# Antibody Fv variants against methylated-DNA--[protein]-cysteine S-methyltransferase

## Starting design

The starting design was an antibody Fv modelled against helices and neighbouring loops of methylated-DNA--[protein]-cysteine S-methyltransferase, a DNA repair protein. All structures and binding outcomes described here were computed, not measured.

Target sequence: MNNLRNKVLKLTSGIPKGNITTYKILAEKLGTKAYRAVGTALKNNPTPIIIPCHRVVKSNGELGEFSSKVYKKEDLLREEGIEIKNNRIVDFKEKLYRF

Starting Fv sequence: VH: QVQLVQSGAEVKKPGASVKVSCKASGYTETVDKFEWVRQAPRQGLEWMGEIFSKSGGTRLNQKFKDRVTMTRDTSTSTVYMELSSLRSEDTAVYYCAREDILTDDEYWGQGTLVTVSS VL: DIVMTQTPLSLSVTPGQPASISCRSSQSLSYKGLTFQLYWYLHKPGQPPQLLIYETSNRASGVPDRFSGSGSGTDFTLKISRVEAEDVGVYYCMQLSALPHTFGGGTKVEIK

Folding the sequences together gives this model.
């Protein structure tokens, strides 16, 4: 898929404030099992916050990586009303967005 | 065939508001976004903002600040753009466009002329 | 805002001859070796804009192969290998990398 990164970022732009999705859900929506490539696309997001890659977490509810020199992933999520305990999303299923 | 049909031309006075509709037909439920683009007479294209139809989330051109509102009605497959506090500079043809994020297909409405004159 | 500068402002082409349109962004649209969303549109009189090229070099559905896009960083080019009468109109580049999304000022293409 020559545009995987761009499609990942376009889908991520549509995740509502106060919700999260997972790397697996993004990959499955794109018809791929390339979970690592999805993670890489999000890690290489040129405009964090504008494209809200902080809203993408692991399937087990753990936050996962976030590449920002200015912001912490948990701080951005908490500002959106998402509670985090022990590096995991509280009420994960209630916050989950499926495209 | 996907078609986008916009509401008809409007003539408004300065200070009024206009709400342009954009109805999608032949549309299957997918992940998409709608964008609004305008063109004033003898001028180029200007992006006004976008709305993701499923979530209702918007990203707006801050040039318009609080003057522009974008909404959708999922039951009728229609998106709306409302521009308030109209000025003569807002005279333009307003276009909606739909991008299917998964296929990269893009479809445009026929355009809606809004004329603002005293 | 990212400013998109197109050259030339207008272009008069003999049918069957090539045409080239340049678009320059005020900021790099490339990040970590990949070019972020740069689109080309054709706006014919009496019609809505039509997407020609998405993401620098991909032709949209139904666009003839005489149209090609290229570029990276701040410099992008749309080429028409053989201009036809149906290609008349105003061409716009558009960046979708940053908000607000912005268009170039347009390049009017005419037949001599």
């Amino acid at each position: 898929m020559n545009n995987l990164r761009n499609k990942v970022l376009k889908l991520t732009s549509g995740i509502p404030k106060g919700n999260i999705t997972t790397y697996k859900i993004l990959a499955e929506k794109l018809g791929t099992k390339a979970y690592r490539a999805v993670g890489t696309a999000l890690k290489n997001n040129p405009t964090p916050i504008i494209i809200p890659c902080h809203r993408v977490v692991k399937s087990n509810g753990e936050l996962g990586e976030f590449s920002s020199k200015v912001y912490k992933k948990e701080d951005l999520l908490r500002e959106e009303g998402i509670e985090i305990k022990n590096n995991r999303i509280v009420d994960f299923k209630e916050k989950l967005y499926r495209f | 065939q996907v078609q986008l049909v916009q509401s008809g031309a409007e003539v408004k006075k300065p200070g009024a508001s206009v709400k342009v509709s954009c109805k999608a037909s032949g549309y299957t439920e997918t992940v998409d976004k709608f964008e609004w683009v305008r063109q004033a007479p003898r001028q180029g294209l200007e992006w006004m903002g976008e709305i993701f139809s499923k979530s209702g989330g918007t990203r707006l051109n801050q040039k318009f600040k609080d003057r522009v509102t974008m909404t959708r009605d999922t039951s009728t497959s229609t998106v709306y753009m409302e521009l308030s506090s109209l000025r003569s500079e807002d005279t333009a043809v307003y276009y909606c466009a739909r991008e299917d994020i998964l296929t990269d297909d893009e479809y445009w409405g026929q355009g809606t002329l809004v004329t603002v004159s005293s | 805002d990212i400013v998109m500068t197109q050259t030339p402002l207008s272009l008069s082409v003999t049918p069957g001859q090539p045409a080239s349109i340049s678009c320059r962004s005020s900021q790099s649209l490339s990040y970590k070796g990949l070019t972020f969303q740069l689109y080309w549109y054709l706006h014919k009189p009496g019609q809505p804009p039509q997407l020609l090229i998405y993401e620098t070099s991909n032709r949209a559905s139904g666009v003839p192969d005489r149209f090609s896009g290229s570029g990276s960083g701040t410099d992008f080019t749309l080429k028409i290998s053989r201009v036809e009468a149906e290609d008349v109109g105003v061409y716009y580049c558009m960046q979708l990398s940053a908000l607000p999304h912005t268009f170039g000022g347009g390049t009017k293409v005419e037949i001599k």

Residues were numbered sequentially along each chain, and binder residues are labelled heavy-chain or light-chain. Target K10 was a focus of the interface, forming salt bridges with heavy-chain E99 and D104 and light-chain E55, and a hydrogen bond with light-chain Y39. Heavy-chain I101 lay against target K10 and L11, while heavy-chain L102 and D104 held target K7. Heavy-chain CDR-H2 met target S13, G14, P16, I50 and F99, and light-chain CDR-L1 covered target R5, N44 and P46.

Each mutant was made from, and compared with, the best design up to that point, termed the working design.

## Heavy-chain K54→I

The heavy-chain K54→I mutant was predicted to bind far worse than the starting design. In CDR-H2, the lysine had rested against target F99 and hydrogen-bonded to its backbone. With isoleucine, the Fv could not be placed reliably on the target. A short, branched hydrocarbon presumably lacked both the reach and the polar tip suited to the target's C-terminus. Lysine was retained.

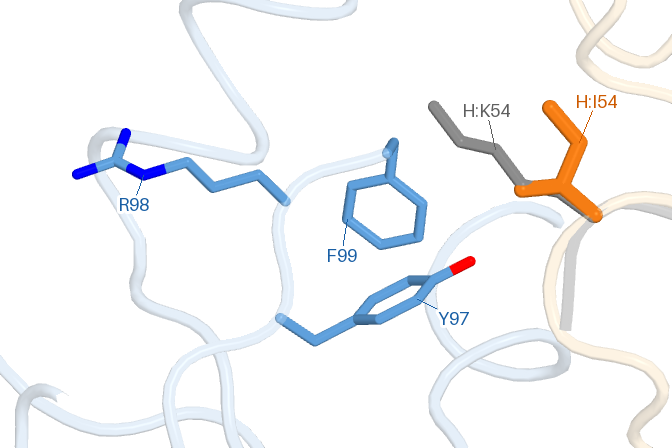
Heavy-chain K54→I near target Y97, R98 and F99, with the old side chain in gray, the new one in orange and target residues in blue. Each close-up shows one of several predicted models, with close polar atoms joined by dashes; the description keeps to bonds found in a majority of the models.

## Light-chain S97→F

Light-chain S97→F outperformed the starting design in silico. The CDR-L3 serine had only grazed target T47, whereas phenylalanine packed against target P46. Aromatic rings pair well with the face of a proline, which may explain the gain. Elsewhere, heavy-chain I101 acquired a backbone hydrogen bond to target K7, and light-chain Q37 came into contact with target K10. This mutant became the working design.

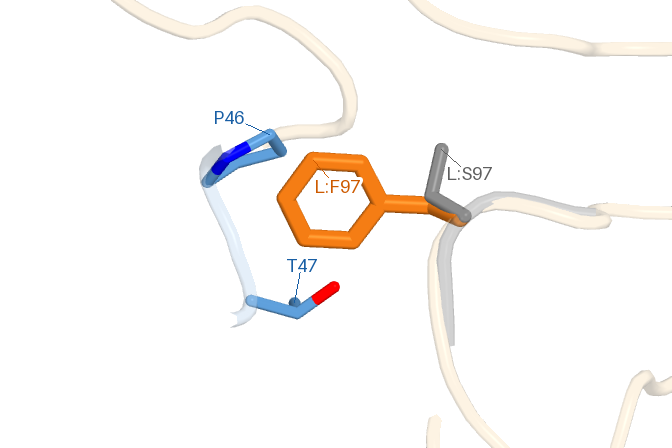
Light-chain S97→F beside target P46 and T47.

## Heavy-chain G57→V

The predicted effect of heavy-chain G57→V was positive. Glycine at this CDR-H2 position had made no lasting contact, while valine settled against target G14 and P16. A compact nonpolar side chain probably filled unused space beside this target loop. The backbone hydrogen bond from heavy-chain I101 to target K7 disappeared, but the balance favoured the swap, and it was carried forward with light-chain F97.

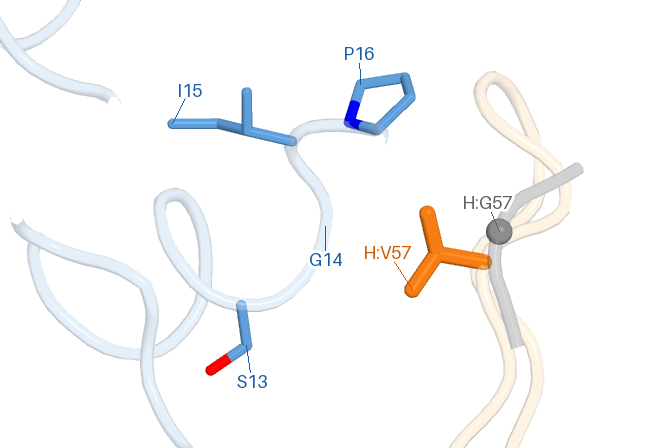
Heavy-chain G57→V alongside target S13, G14, I15 and P16.

## Light-chain Q37→D

Light-chain Q37→D gave a much poorer predicted binder. In the working design, this CDR-L1 glutamine lay against target N6, but the mutant yielded no dependable model of the complex. Aspartate might have seemed a natural partner for nearby target K10. However, it is shorter than glutamine and added negative charge where the binder was already acidic, either of which could have been costly. The swap was discarded.

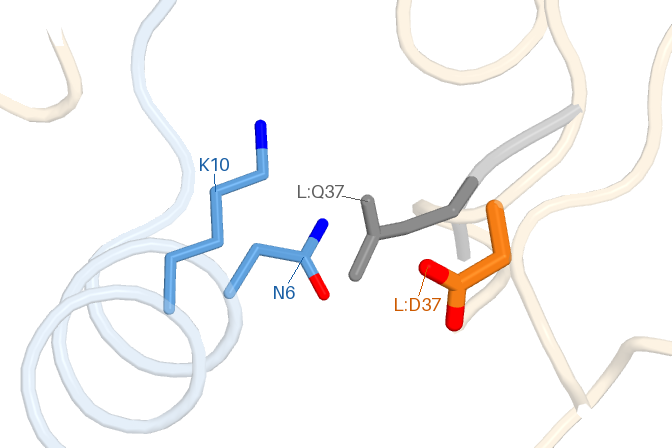
Light-chain Q37→D, superimposed on the earlier design's pose, with target N6 and K10.

## Heavy-chain S55→M

The heavy-chain S55→M mutant underperformed the working design in silico. Serine, in CDR-H2, had hydrogen-bonded to the backbone of target G14 and touched target P16 and Y97. Methionine made packing contacts with target G14, Y97 and F99, but the hydrogen bond was gone. Its longer reach apparently did not compensate for the loss of a small, well-placed hydroxyl, and serine was kept.

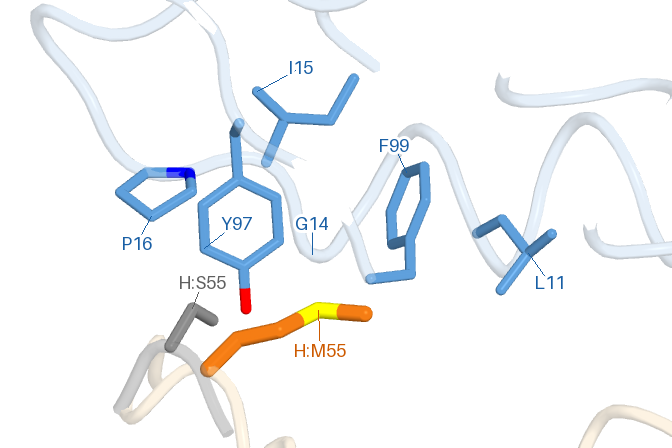
Heavy-chain S55→M among target L11, G14, I15, P16, Y97 and F99.

## Light-chain L34→P

Light-chain L34→P had a strongly negative predicted effect. The CDR-L1 leucine had leaned on target R5, whereas proline made no persistent contact and the Fv shifted on the target. Light-chain Y39 also lost its hydrogen bond to target K10, and light-chain E55 its packing against target N6. Proline restricts the backbone and may have reshaped the loop, spreading the disturbance beyond one side chain. The working design was unchanged.

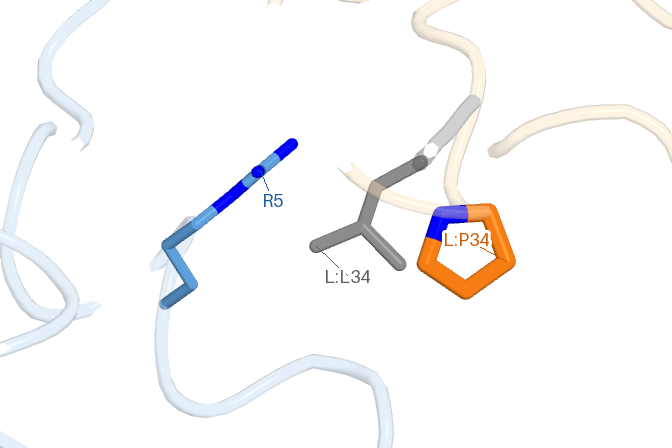
Light-chain L34→P next to target R5.

## Light-chain F97→M

With light-chain F97→M, the Fv was predicted to bind worse. Both side chains reached target P46 from CDR-L3, so the contacts alone did not explain the difference. A flat, rigid ring plausibly matched the proline better than a flexible thioether chain did. Phenylalanine stayed in place.

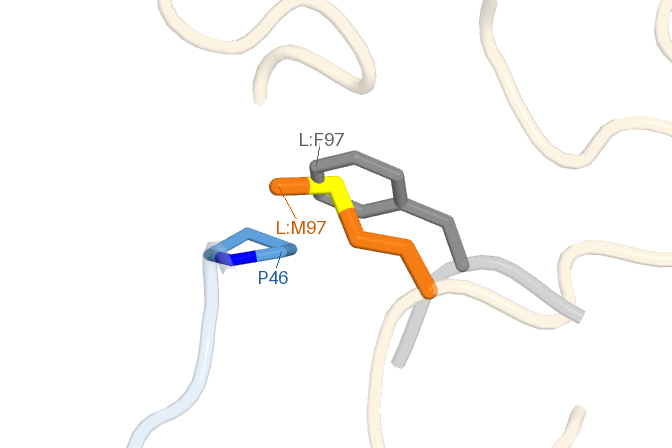
Light-chain F97→M beside target P46.

## Heavy-chain R59→F

Heavy-chain R59→F left predicted binding about the same. In the working design, this CDR-H2 arginine hydrogen-bonded to target S13, and phenylalanine instead rested against that residue. The polar and packing interactions appeared to be of similar value, suggesting that a positive charge was not essential here. With no clear gain, the swap was not adopted.

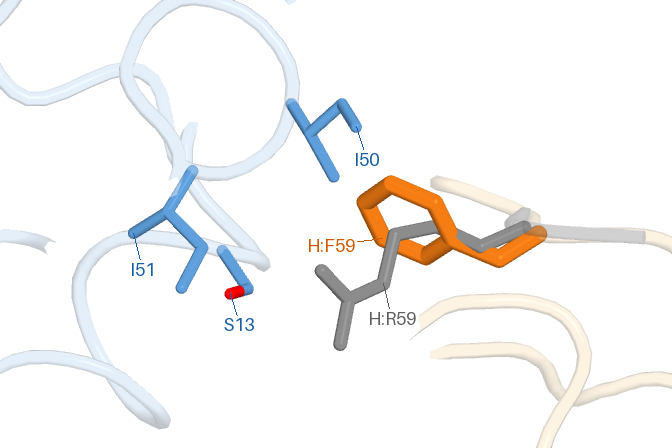
Heavy-chain R59→F with target S13, I50 and I51.

## Light-chain L34→Y

The light-chain L34→Y mutant performed on a par with the working design in silico. Tyrosine preserved the contact that leucine had made with target R5, whose long side chain can accommodate aliphatic or aromatic neighbours. Taken with the proline result, this suggested that the position tolerated different shapes as long as the contact and the course of CDR-L1 survived. Leucine was retained.

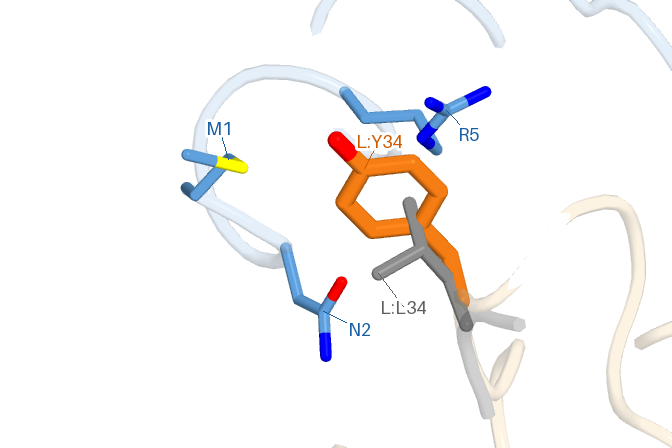
Light-chain L34→Y near target M1, N2 and R5.

## Heavy-chain S55→V

Heavy-chain S55→V underperformed by a wide margin in silico. Serine had supplied a hydrogen bond to the backbone of target G14, and with valine no reliable binding arrangement emerged. Like methionine, valine lacks the hydroxyl, and its branching close to the backbone may also have crowded the site beside target P16 and Y97. Both swaps pointed to a preference for a small hydrogen-bonding residue, and serine again remained.

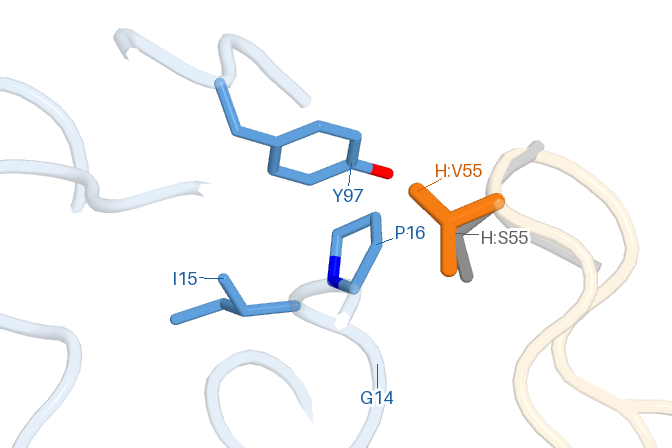
Heavy-chain S55→V, overlaid on the earlier design's pose, with target G14, I15, P16 and Y97.

## Light-chain Y31→P

The light-chain Y31→P mutant was a far poorer predicted binder. Tyrosine had extended from CDR-L1 across target N44, N45 and P46. Proline held no stable contact, and the Fv moved to a different position. Removal of a broad aromatic surface and the new backbone constraint could each have contributed, although this swap could not separate them. It was not carried forward.

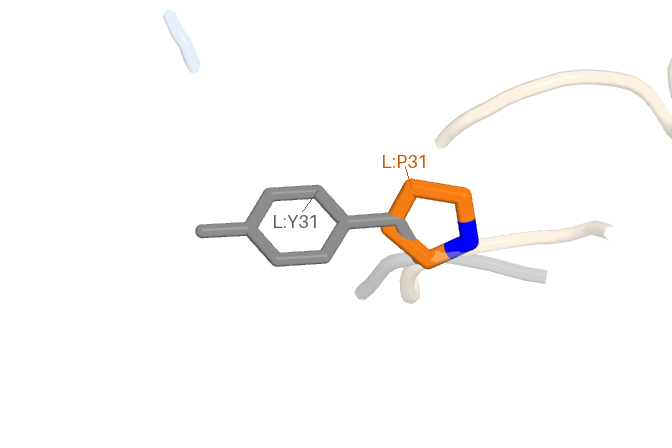
Light-chain Y31→P, with the old binder superimposed on the new pose and no target residue near enough to be drawn.

## Light-chain F36→N

For light-chain F36→N, the predicted effect was large and negative. This CDR-L1 phenylalanine had contacted target R5 in the working design, but asparagine found no regular partner. Heavy-chain R59 lost its hydrogen bond to target S13, and light-chain Y31 and E55 lost their packing against target N44 and N6, respectively. Such scattered losses suggested that the ring helped support the loop and seat the Fv. Phenylalanine was kept.

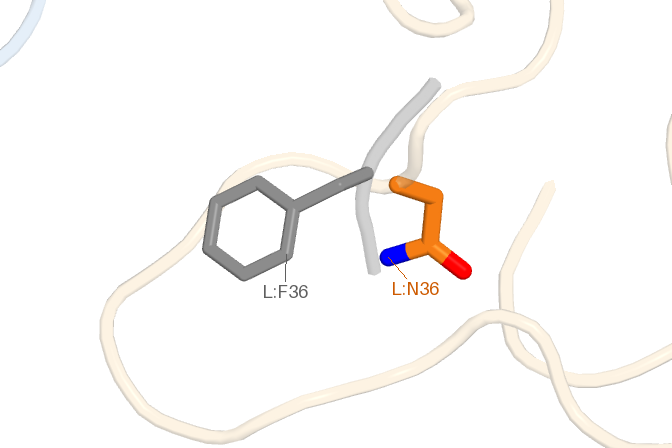
Light-chain F36→N, with the old binder overlaid on the new pose and no target residue within drawing range.

## Heavy-chain V57→I

Heavy-chain V57→I was predicted to bind worse than the working design. Valine had touched both target G14 and P16, whereas isoleucine kept only the latter contact. New contacts arose between heavy-chain V31 and target F99 and between light-chain E55 and target N3, without offsetting the decline. The extra carbon probably spoiled a close fit between CDR-H2 and the target loop, and valine was retained.

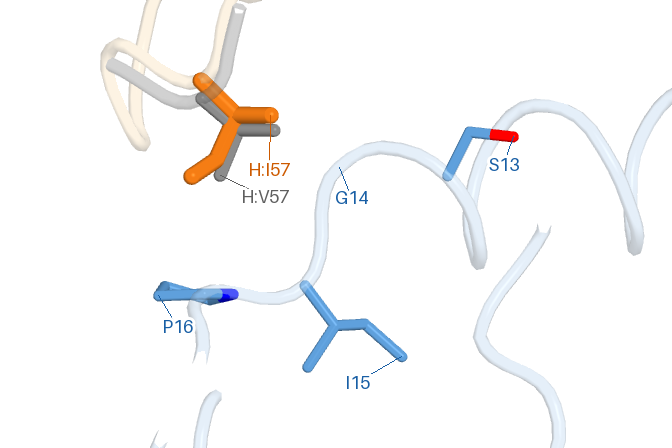
Heavy-chain V57→I alongside target S13, G14, I15 and P16.

## Light-chain A98→L

Light-chain A98→L produced a better predicted binder. The CDR-L3 alanine had made no sustained contact, and leucine only brushed target T47. Across the interface, heavy-chain V31 gained a contact with target F99. These small changes did not clearly account for the result, although the larger side chain may have subtly adjusted how the Fv sat. The mutant became the working design.

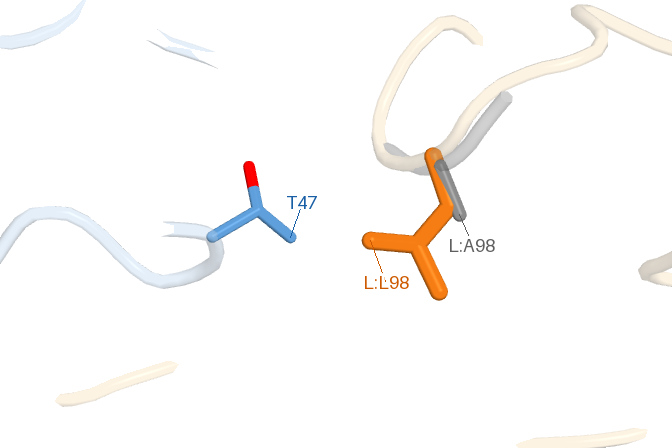
Light-chain A98→L near target T47.

## Light-chain E55→R

The predicted effect of light-chain E55→R was negative. Glutamate, in CDR-L2, had hydrogen-bonded to and packed against target N6. Arginine still touched that residue, but hydrogen-bonded instead to target N3, against which it also packed, and brought its positive charge close to target K10. Repulsion from that lysine was a likely cause of the decline. Heavy-chain K54 also lost a hydrogen bond to the backbone of target R98. Glutamate was kept.

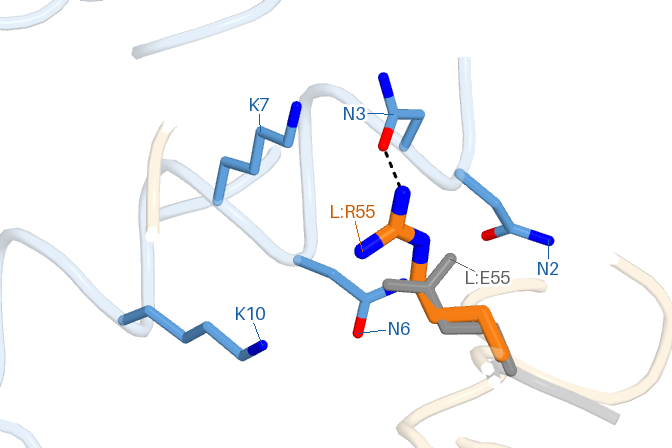
Light-chain E55→R with target N2, N3, N6, K7 and K10.

## Final design

The best design of the series combined light-chain S97→F, heavy-chain G57→V and light-chain A98→L. It was predicted to bind far better than the starting design, and its interface was modelled with confidence.

Final Fv sequence: VH: QVQLVQSGAEVKKPGASVKVSCKASGYTETVDKFEWVRQAPRQGLEWMGEIFSKSGVTRLNQKFKDRVTMTRDTSTSTVYMELSSLRSEDTAVYYCAREDILTDDEYWGQGTLVTVSS VL: DIVMTQTPLSLSVTPGQPASISCRSSQSLSYKGLTFQLYWYLHKPGQPPQLLIYETSNRASGVPDRFSGSGSGTDFTLKISRVEAEDVGVYYCMQLFLLPHTFGGGTKVEIK

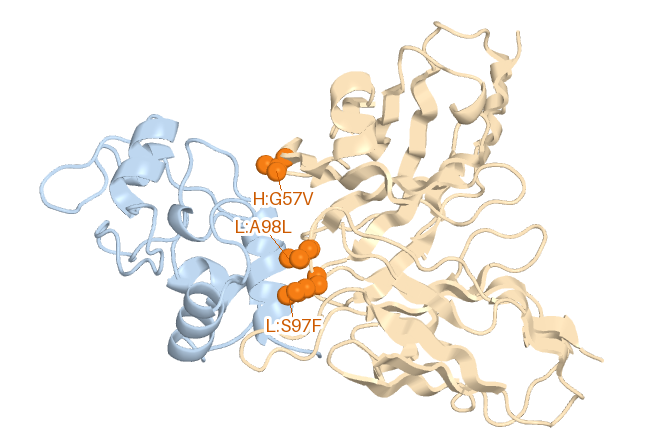
The whole final complex, with the target in pale blue, the binder in pale orange and side chains that differ from the start as orange spheres.

## What the predictions favoured

At the target helix bearing N6, K7 and K10, the predictions favoured an acidic, hydrogen-bonding surface. In the final model, heavy-chain E99 and D104 paired with the lysines, light-chain Y39 and E55 supplied hydrogen bonds, and heavy-chain I101 added nonpolar packing. Of these, only light-chain E55 was varied, and a positive charge there was disfavoured. More acid was not automatically helpful, since glutamine was strongly preferred to aspartate at light-chain position 37.

Around target G14, P16 and the C-terminus, the predictions favoured closely fitted heavy-chain residues: lysine at 54 and serine at 55 to bond with the target backbone, and valine at 57 rather than glycine or isoleucine. The nonpolar replacements tried at heavy-chain 54 and 55 all lowered predicted binding, whereas heavy-chain 59 accepted either arginine or phenylalanine.

Near target R5 and the loop from N44 to T47, the preference was for large, mostly hydrophobic light-chain residues: aromatic rings at 31, 36 and 97, leucine or tyrosine at 34, and leucine over alanine at 98. Here the predictions argued against giving up those rings or placing proline at light-chain position 31 or 34.